# Side-chain changes in a minibinder against RPABC1

The target was DNA-directed RNA polymerases I, II, and III subunit RPABC1 from Glomeromycetes.

Target sequence: MSVLLTESSEQEAARLYRVYKTVKRMVADRGYVVAEHEIPADLDAFREKCTDSGVVNREKMMFQVQKRDDPTEQLLVTFPTEKPVGVKYLKTICTRMSETKVTRGIIVYQGNMTAAANKAIQSMNQGDRVPDKAYYEIDSFSEAELLVNITEHQLVPTHIVLTDEEKKTLLKK

Starting binder sequence: SRRGIERMVGILGRYPPTPENLPKDRVREAVKALSEEDYEELERELREHLEPLKEVFGEERIERFIKAAMELVREELRRQR

Predicted structure:
Amino acid sequence: MSVLLTESSEQEAARLYRVYKTVKRMVADRGYVVAEHEIPADLDAFREKCTDSGVVNREKMMFQVQKRDDPTEQLLVTFPTEKPVGVKYLKTICTRMSETKVTRGIIVYQGNMTAAANKAIQSMNQGDRVPDKAYYEIDSFSEAELLVNITEHQLVPTHIVLTDEEKKTLLKK
Amino acid sequence: SRRGIERMVGILGRYPPTPENLPKDRVREAVKALSEEDYEELERELREHLEPLKEVFGEERIERFIKAAMELVREELRRQR
Repeated sequence: MSVLLTESSEQEAARLYRVYKTVKRMVADRGYVVAEHEIPADLDAFREKCTDSGVVNREKMMFQVQKRDDPTEQLLVTFPTEKPVGVKYLKTICTRMSETKVTRGIIVYQGNMTAAANKAIQSMNQGDRVPDKAYYEIDSFSEAELLVNITEHQLVPTHIVLTDEEKKTLLKK
Repeated sequence: SRRGIERMVGILGRYPPTPENLPKDRVREAVKALSEEDYEELERELREHLEPLKEVFGEERIERFIKAAMELVREELRRQR
């Protein structure tokens, strides 16, 4: 903790509150159940939920939600503290997903994902989506990208291109 | 064919790499676009595709998945004769 030019604890909490709201709304838009009270109404509510001693605890930001139309389809959303996010973190998250029988994940990263982590995610996500709940998918978003998508932009994970199926789904609605 | 191999690798790569999660019905359907000449190339492509996952899921688990998948593909190819 040497350089104050990056962010204060207060600035970080405000930024992460905006990220948190954006992620909760994005997940709800994808059809997952997000209760109204699970989205902190203001920064003070966010701090009460997600800080320890005035500093954001990213482990407290982690949450798991289920699909509205199929409660057995669940999504884990994580906020790693690591910079960069590497395969070591992927191993941790995949172990947790296996233990809780969750096959969908979102990693909200600060800084970068390593090349090896990106290749692993690409390997997991490559291929057509199928209606089978057993397949897995992990998306990643930078915090910076989520801050930009406050109003209207559709988010694209940093390592994947929209599939034809995702495009068809958007167009039909 | 190349397209058949790519489709099969894409199917197999979307599931947690354990034999219990092998998507047998989807594999059997996808084998219809393959022939016996594709077998060795499919195994090479699958191993290359899953290589980045070995550190994530463990090499032994990945190897068991590949073996189970390739055994199923072999059985289905024999049925096509």

All structures and effects were computed rather than measured, each effect by comparing predicted interfaces.

## Variant 1: lysine in place of His49

In the binder's third helix, His49 hydrogen-bonded to target Ser123 and lay against Gln126. Predicted binding by the lysine variant trailed that of the starting design, which remained the reference. The variant could not be placed reliably on the target, so no contacts were available to explain the loss.

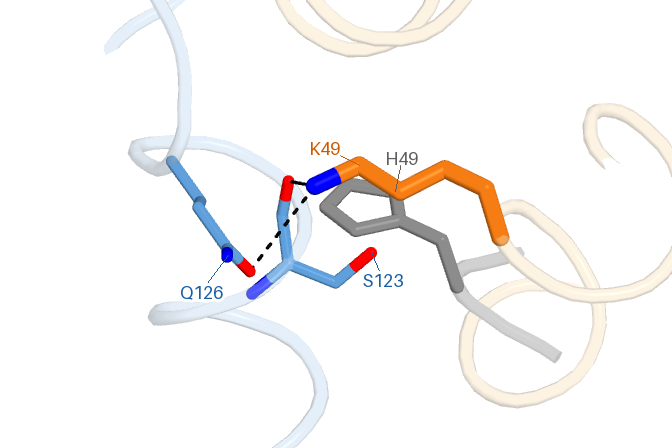
Lysine in place of binder His49, with the old side chain gray, the new one orange, and target Ser123 and Gln126 blue. Only one of the repeated predictions is pictured each time, with dashes for its possible hydrogen bonds; the text counts only contacts that most of the models share.

## Variant 2: lysine in place of Arg14, aspartate in place of Pro16

Binder Arg14, in the first helix, hydrogen-bonded to the target backbone at Met124 and Asn125 and formed a salt bridge with Glu137, while lying near the like-charged Arg129. Binder Pro16, in the following loop, touched target Tyr136. The double variant was predicted to bind far more strongly and became the reference.

Lys14 kept those hydrogen bonds and the salt bridge, while Asp16 hydrogen-bonded to target Tyr136 and, backbone to backbone, to Ala134. Binder Tyr15 traded its bond to target Asp132 for bonds to the backbone of Asp128 and Val130. Reduced repulsion and a better anchored loop may both have helped, but their contributions could not be separated.

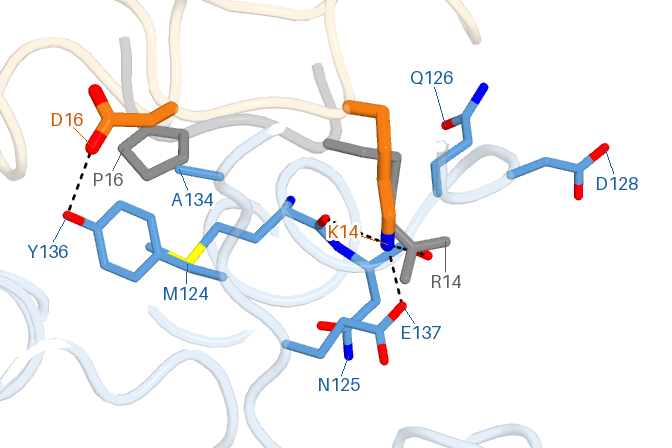
Lysine in place of binder Arg14 and aspartate in place of Pro16, with target Met124, Asn125, Ala134, Tyr136 and Glu137.

## Variant 3: lysine in place of His49

In the new reference, binder His49 still hydrogen-bonded to target Ser123 and touched Gln126. The computed effect of lysine was an increase in binding, and the change was carried forward.

Lys49 bonded to the target backbone at both Ser123 and Gln126, and binder Gly10 gained a backbone hydrogen bond with target Asp128. The long, flexible amine probably suited these backbone carbonyls, although its benefit apparently depended on the changes already made at positions 14 and 16.

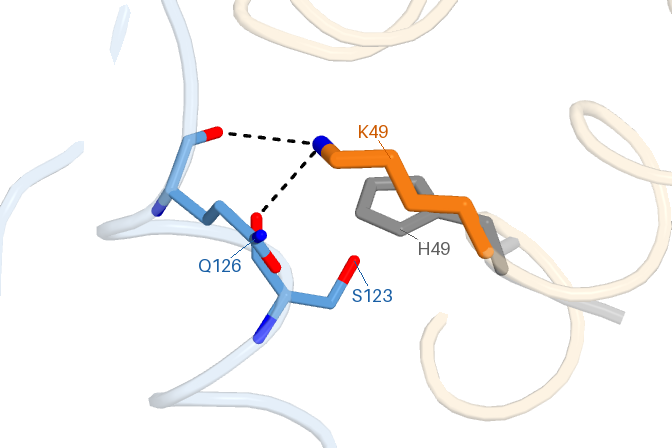
Lysine in place of binder His49, with target Ser123 and Gln126.

## Variant 4: phenylalanine in place of Leu53, tryptophan in place of Phe57

On the binder's third helix, Leu53 rested against target Ala120, Ser123 and Met124, and Phe57 against target Cys94, Met124 and Tyr136. With both changes, the design ranked far below the reference in predicted binding. No dependable arrangement of the complex emerged. The larger rings may have overfilled this mostly nonpolar patch, though either alone could have been responsible.

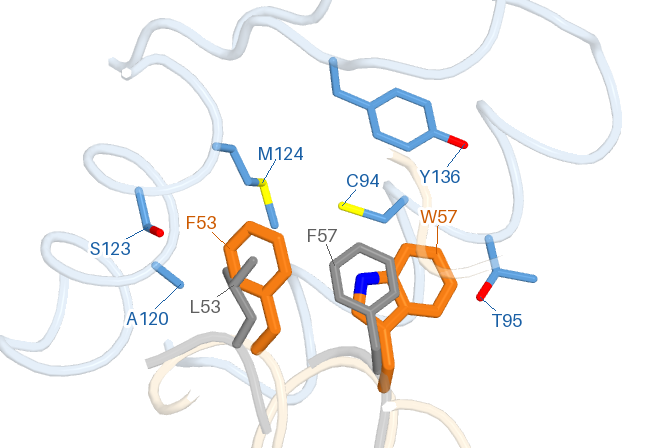
Phenylalanine in place of binder Leu53 and tryptophan in place of Phe57, with target Cys94, Ala120, Ser123, Met124 and Tyr136.

## Variant 5: glutamate in place of Lys49

Binder Lys49 hydrogen-bonded to the backbone of target Ser123 and Gln126. Glutamate appeared to impair modelled binding severely, and the binder's position became uncertain. A carboxylate cannot donate hydrogen bonds to backbone carbonyls, which probably made it a poor partner here.

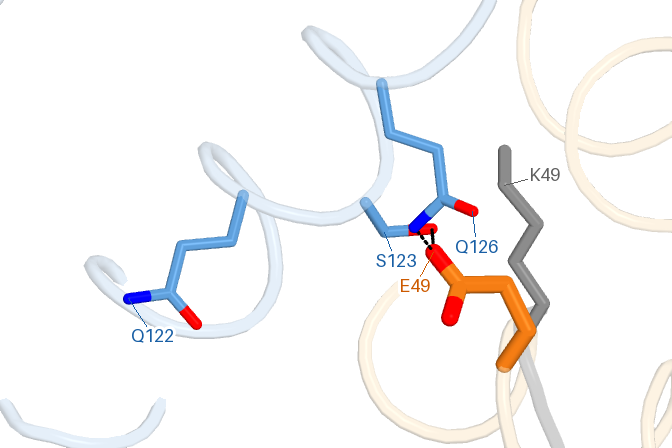
Glutamate in place of binder Lys49, with target Gln122, Ser123 and Gln126.

## Variant 6: tyrosine in place of Lys14

Binder Lys14 paired with target Glu137 and bonded to the backbone of Met124 and Asn125. Swapping in tyrosine was expected to leave a much weaker binder.

Tyr14 only grazed target Met124 and Tyr136. The binder shifted, and its Gly10 and Asp16 lost their backbone hydrogen bonds, although new contacts formed elsewhere. A neutral ring presumably could not replace an amine that served both a carboxylate and nearby carbonyls.

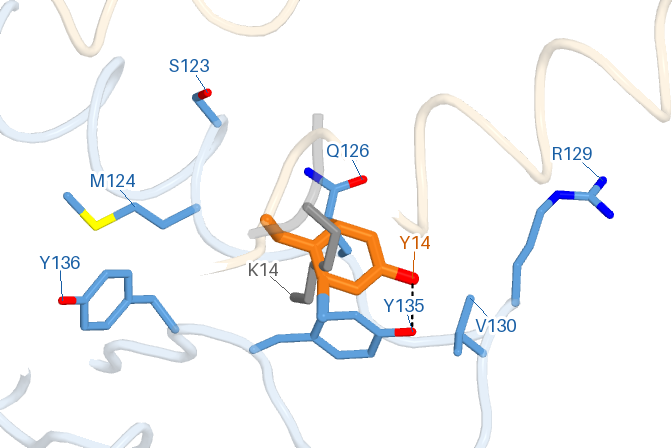
Tyrosine in place of binder Lys14, with target Met124, Gln126, Arg129, Tyr135 and Tyr136.

## Variant 7: tyrosine in place of Gly10

Gly10, in the binder's first helix, shared a backbone hydrogen bond with target Asp128. Predicted binding by the tyrosine variant fell far short of that of the reference. No trustworthy placement was obtained, but a bulky ring plausibly prevented the two backbones from approaching closely.

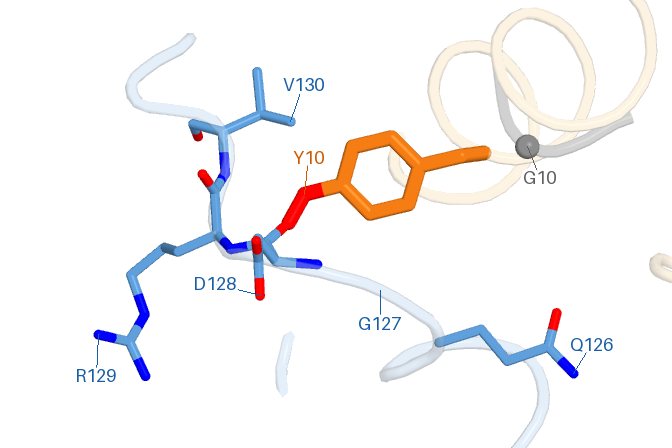
Tyrosine in place of binder Gly10, with the target loop from Gln126 to Val130.

## Variant 8: glycine in place of Phe57

Binder Phe57 contacted target Cys94, Met124 and Tyr136. The glycine variant was predicted to bind far less strongly, and its contacts could not be assigned. Removing the ring probably left the nonpolar patch uncovered, and glycine may also have loosened the third helix.

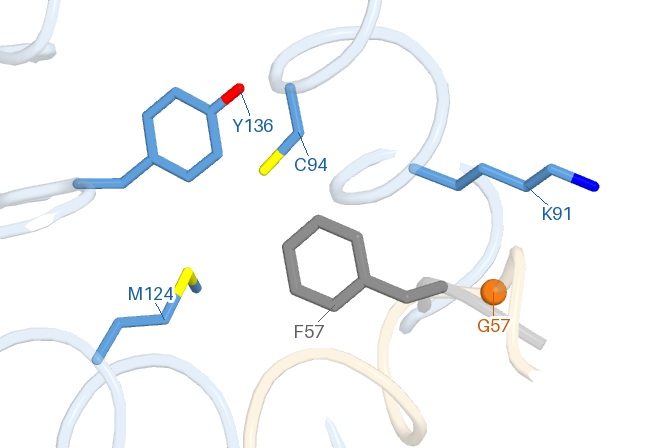
Glycine in place of binder Phe57, with target Lys91, Cys94, Met124 and Tyr136.

## Variant 9: alanine in place of Pro52

Pro52, in the binder's third helix, sat against target Lys119 and Ala120. The computed effect of alanine was a decrease in binding.

Ala52 reached only Lys119, and binder Lys49 lost its bond to the backbone of target Gln126. The proline ring may have supplied both packing surface and a local helix shape that positioned the lysine.

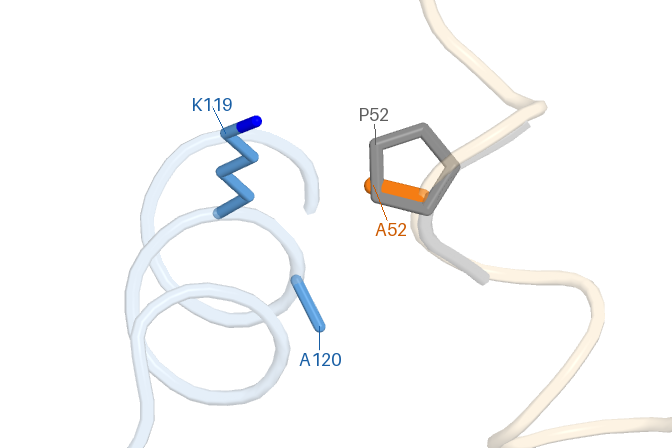
Alanine in place of binder Pro52, with target Lys119 and Ala120.

## Variant 10: valine in place of Asp16, tyrosine in place of Val56

Binder Asp16 hydrogen-bonded to target Ala134 and Tyr136, while Val56, in the third helix, touched target Val87, Leu90 and Met124. With these changes, the design ranked far below the reference in expected binding. The complex could not be modelled with confidence. Loss of a polar anchor, crowding by tyrosine, or both could have accounted for the result.

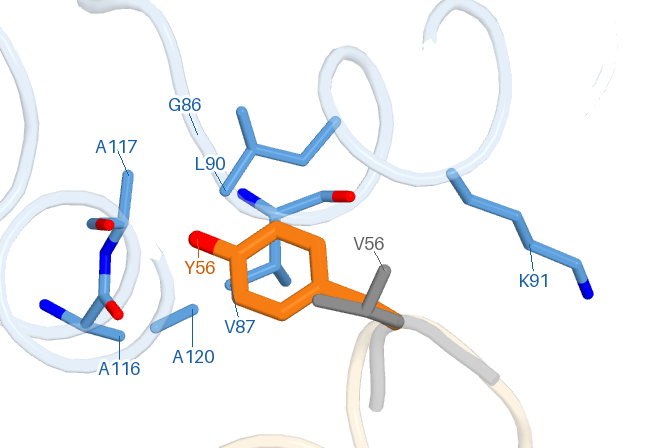
Tyrosine in place of binder Val56, overlaid on the reference's pose, with target Val87, Leu90, Lys91 and Ala120.

## Variant 11: tyrosine in place of Arg26

Arg26, in the binder's second helix, formed a salt bridge with target Asp128, bonded to the Arg129 backbone and touched Val130. Tyrosine appeared to have essentially no effect on predicted binding, and the reference was kept.

Tyr26 lay against target Val130 and Pro131. Either the arginine's polar contacts contributed little or the added packing offset their loss.

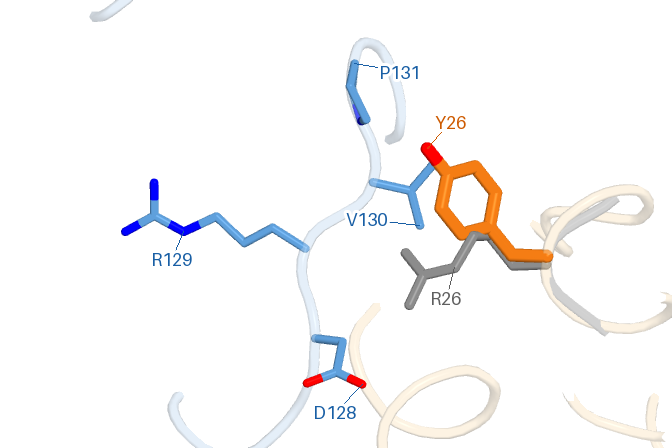
Tyrosine in place of binder Arg26, with target Asp128, Arg129, Val130 and Pro131.

## Variant 12: isoleucine in place of Pro23, lysine in place of Arg26

Binder Pro23, in the loop before the second helix, touched target Val130, while binder Arg26 engaged target Asp128, Arg129 and Val130. Swapping in isoleucine and lysine was expected to leave a weaker binder.

Ile23 added contact with target Lys133, but Lys26 retained only Val130, and binder Lys14 lost contact with target Asp128. Since tyrosine had shed the same polar bonds at position 26 without cost, lost proline rigidity may have mattered, although neither change was tested alone.

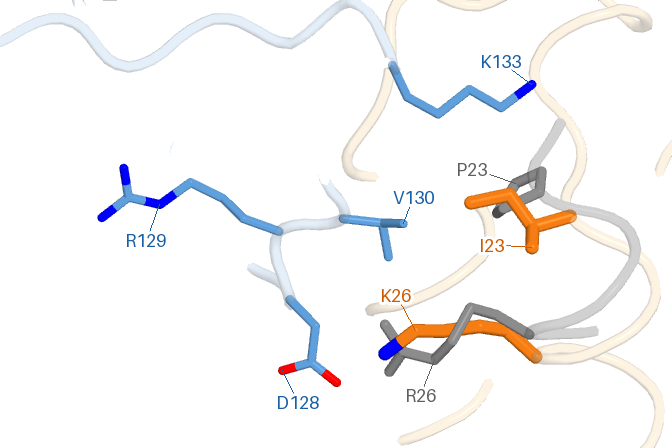
Isoleucine in place of binder Pro23 and lysine in place of Arg26, with target Asp128, Arg129, Val130 and Lys133.

## Variant 13: serine in place of Lys49

Binder Lys49 bridged the target backbone at Ser123 and Gln126. Modelled binding by the serine variant trailed that of the reference by a wide margin.

Ser49 still hydrogen-bonded to both residues, but its side chain no longer engaged their backbone, and the bond between binder Gly10 and target Asp128 disappeared. Serine was probably too short to stand in for lysine.

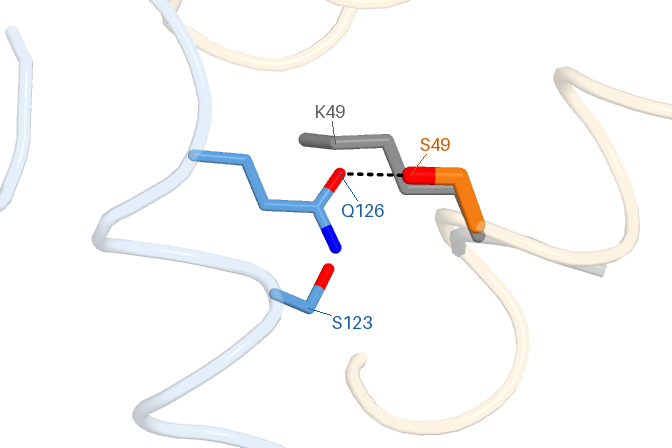
Serine in place of binder Lys49, with target Ser123 and Gln126.

## Variant 14: glutamate in place of Tyr15

Tyr15, in the binder's loop, bonded to the backbone of target Asp128 and Val130 and lay against Arg129, Val130, Lys133 and Ala134. The glutamate variant was predicted to bind far less strongly. No reliable binding geometry was found. Despite the basic residues nearby, a carboxylate may have been costly to confine among backbone carbonyls and nonpolar groups.

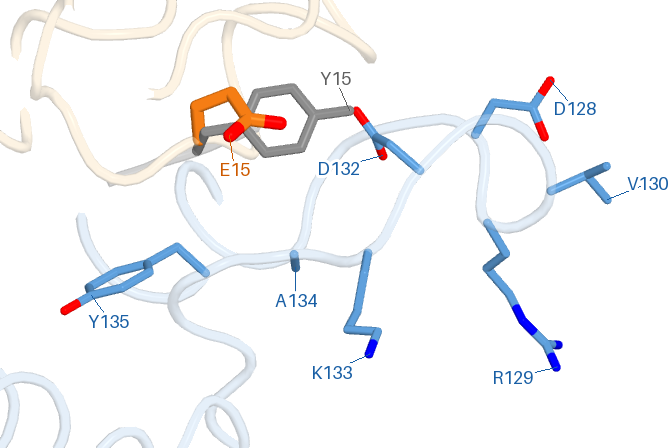
Glutamate in place of binder Tyr15, with target Asp128, Arg129, Val130, Asp132, Lys133 and Ala134.

## Variant 15: isoleucine in place of Lys14, aspartate in place of Glu55

Binder Lys14 bonded to target Met124, Asn125 and Glu137, and Glu55, in the third helix, touched target Val87. The computed effect of the pair was a large decrease in binding.

Ile14 touched only target Tyr135, whereas Asp55 still met Val87. The binder shifted, and its Asp16 let go of target Ala134. The resemblance to variant 6 suggested that the missing amine mattered, but a contribution from Asp55 could not be excluded.

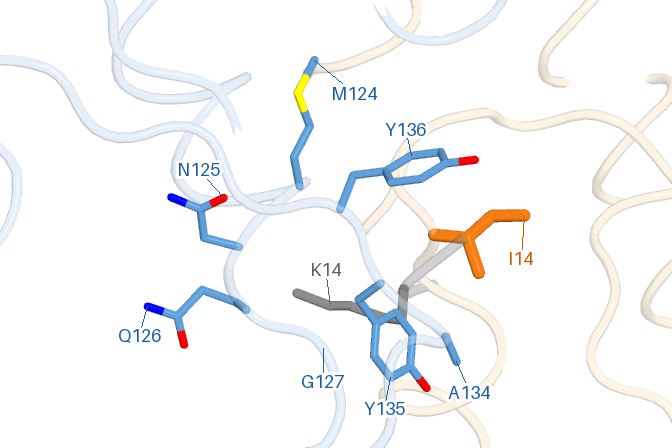
Isoleucine in place of binder Lys14, with target Met124, Asn125, Ala134 and Tyr135.

## Variant 16: tyrosine in place of Leu53

Binder Leu53 fitted against Ala120, Ser123 and Met124 on a target helix. With tyrosine, the design ranked far below the reference in predicted binding, and its placement was unresolved. The space between the helices probably could not accept an aromatic ring, a reading consistent with variant 4.

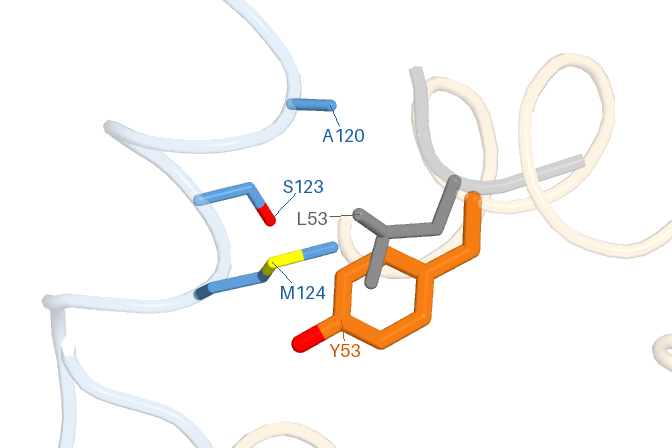
Tyrosine in place of binder Leu53, with target Ala120, Ser123 and Met124.

## Variant 17: leucine in place of Tyr15

Binder Tyr15 lay along the target loop, bonding to the backbone of Asp128 and Val130. Leucine appeared to improve predicted binding greatly, and this variant became the reference.

Leu15 touched only target Lys133, while binder Asn21 gained contact with target Ala134, and binder Pro23 with Lys133. A smaller nonpolar side chain may have let the two loops settle together, though the contacts did not fully explain so large a gain.

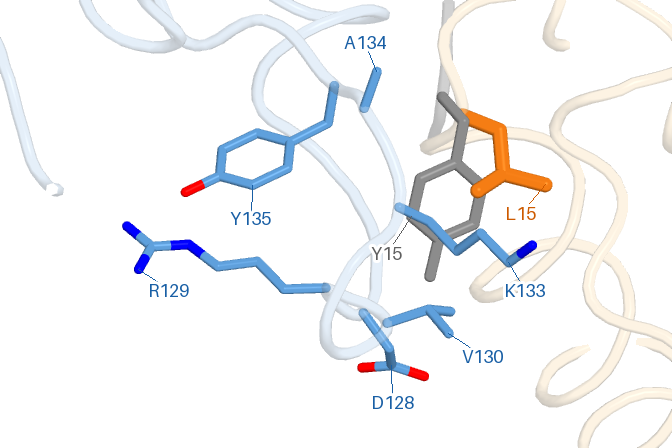
Leucine in place of binder Tyr15, with target Asp128, Val130, Lys133 and Ala134.

## Variant 18: threonine in place of Pro23

Binder Pro23 now touched target Val130 and Lys133. Swapping in threonine was expected to leave an about equally good binder, and the change was not adopted.

Thr23 made no persistent target contact, and other packing by the loop was lost, but binder Arg26 gained a salt bridge with target Asp132. These effects may have cancelled, and proline itself seemed dispensable in this background.

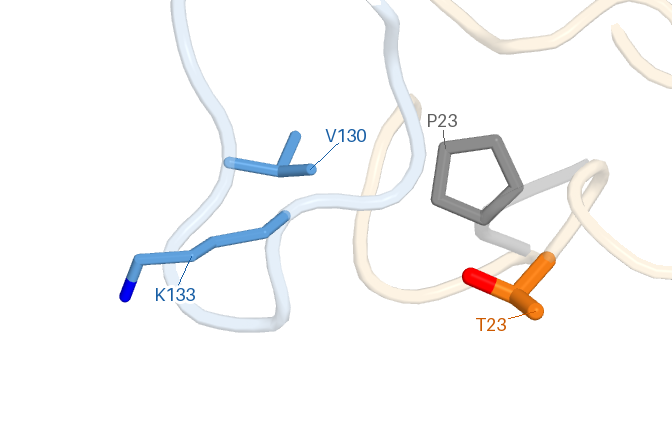
Threonine in place of binder Pro23, with target Val130 and Lys133.

## The final design and what the predictions favored

The best design was variant 17, with lysine in place of Arg14, leucine in place of Tyr15, aspartate in place of Pro16 and lysine in place of His49. Its interface was modelled with confidence, and its predicted binding far exceeded that of the start.

Final binder sequence: SRRGIERMVGILGKLDPTPENLPKDRVREAVKALSEEDYEELERELREKLEPLKEVFGEERIERFIKAAMELVREELRRQR

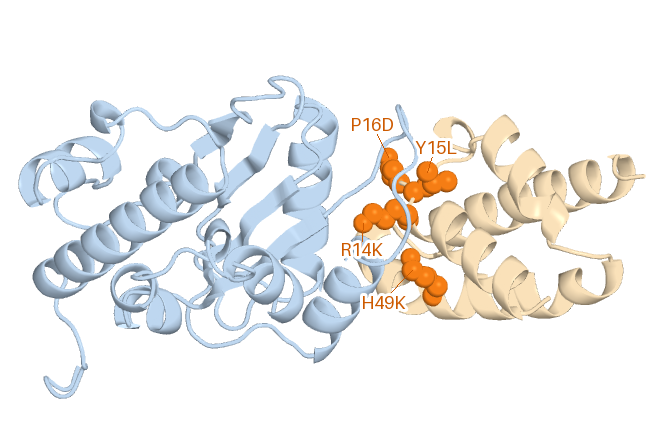
The final complex, with the target pale blue, the binder pale orange and the side chains that differ from the start as orange spheres.

Facing the target's loop and strand from Gln126 to Glu137, the predictions favored lysine at binder position 14, which reached both Glu137 and the backbone of Met124 and Asn125. Beside it they favored a compact nonpolar leucine at 15 and a hydrogen-bonding aspartate at 16, although the aspartate was never tested alone. Glycine at 10 suited the close approach of the backbones. Position 49 did best with a long hydrogen-bond donor, lysine, but only once Lys14 and Asp16 were present.

Against the target's helices, the predictions favored keeping binder Pro52, Leu53, Val56 and Phe57 as a closely fitted nonpolar face. Positions 23 and 26 were more tolerant, each accepting a single change, although a paired change there lowered predicted binding.

The predictions disfavored tyrosine at binder positions 10, 14 or 53, glutamate at 15 or 49, and trimming the side chain at 49, 52 or 57. Paired changes that enlarged the nonpolar face or removed the amine at 14 also fared poorly.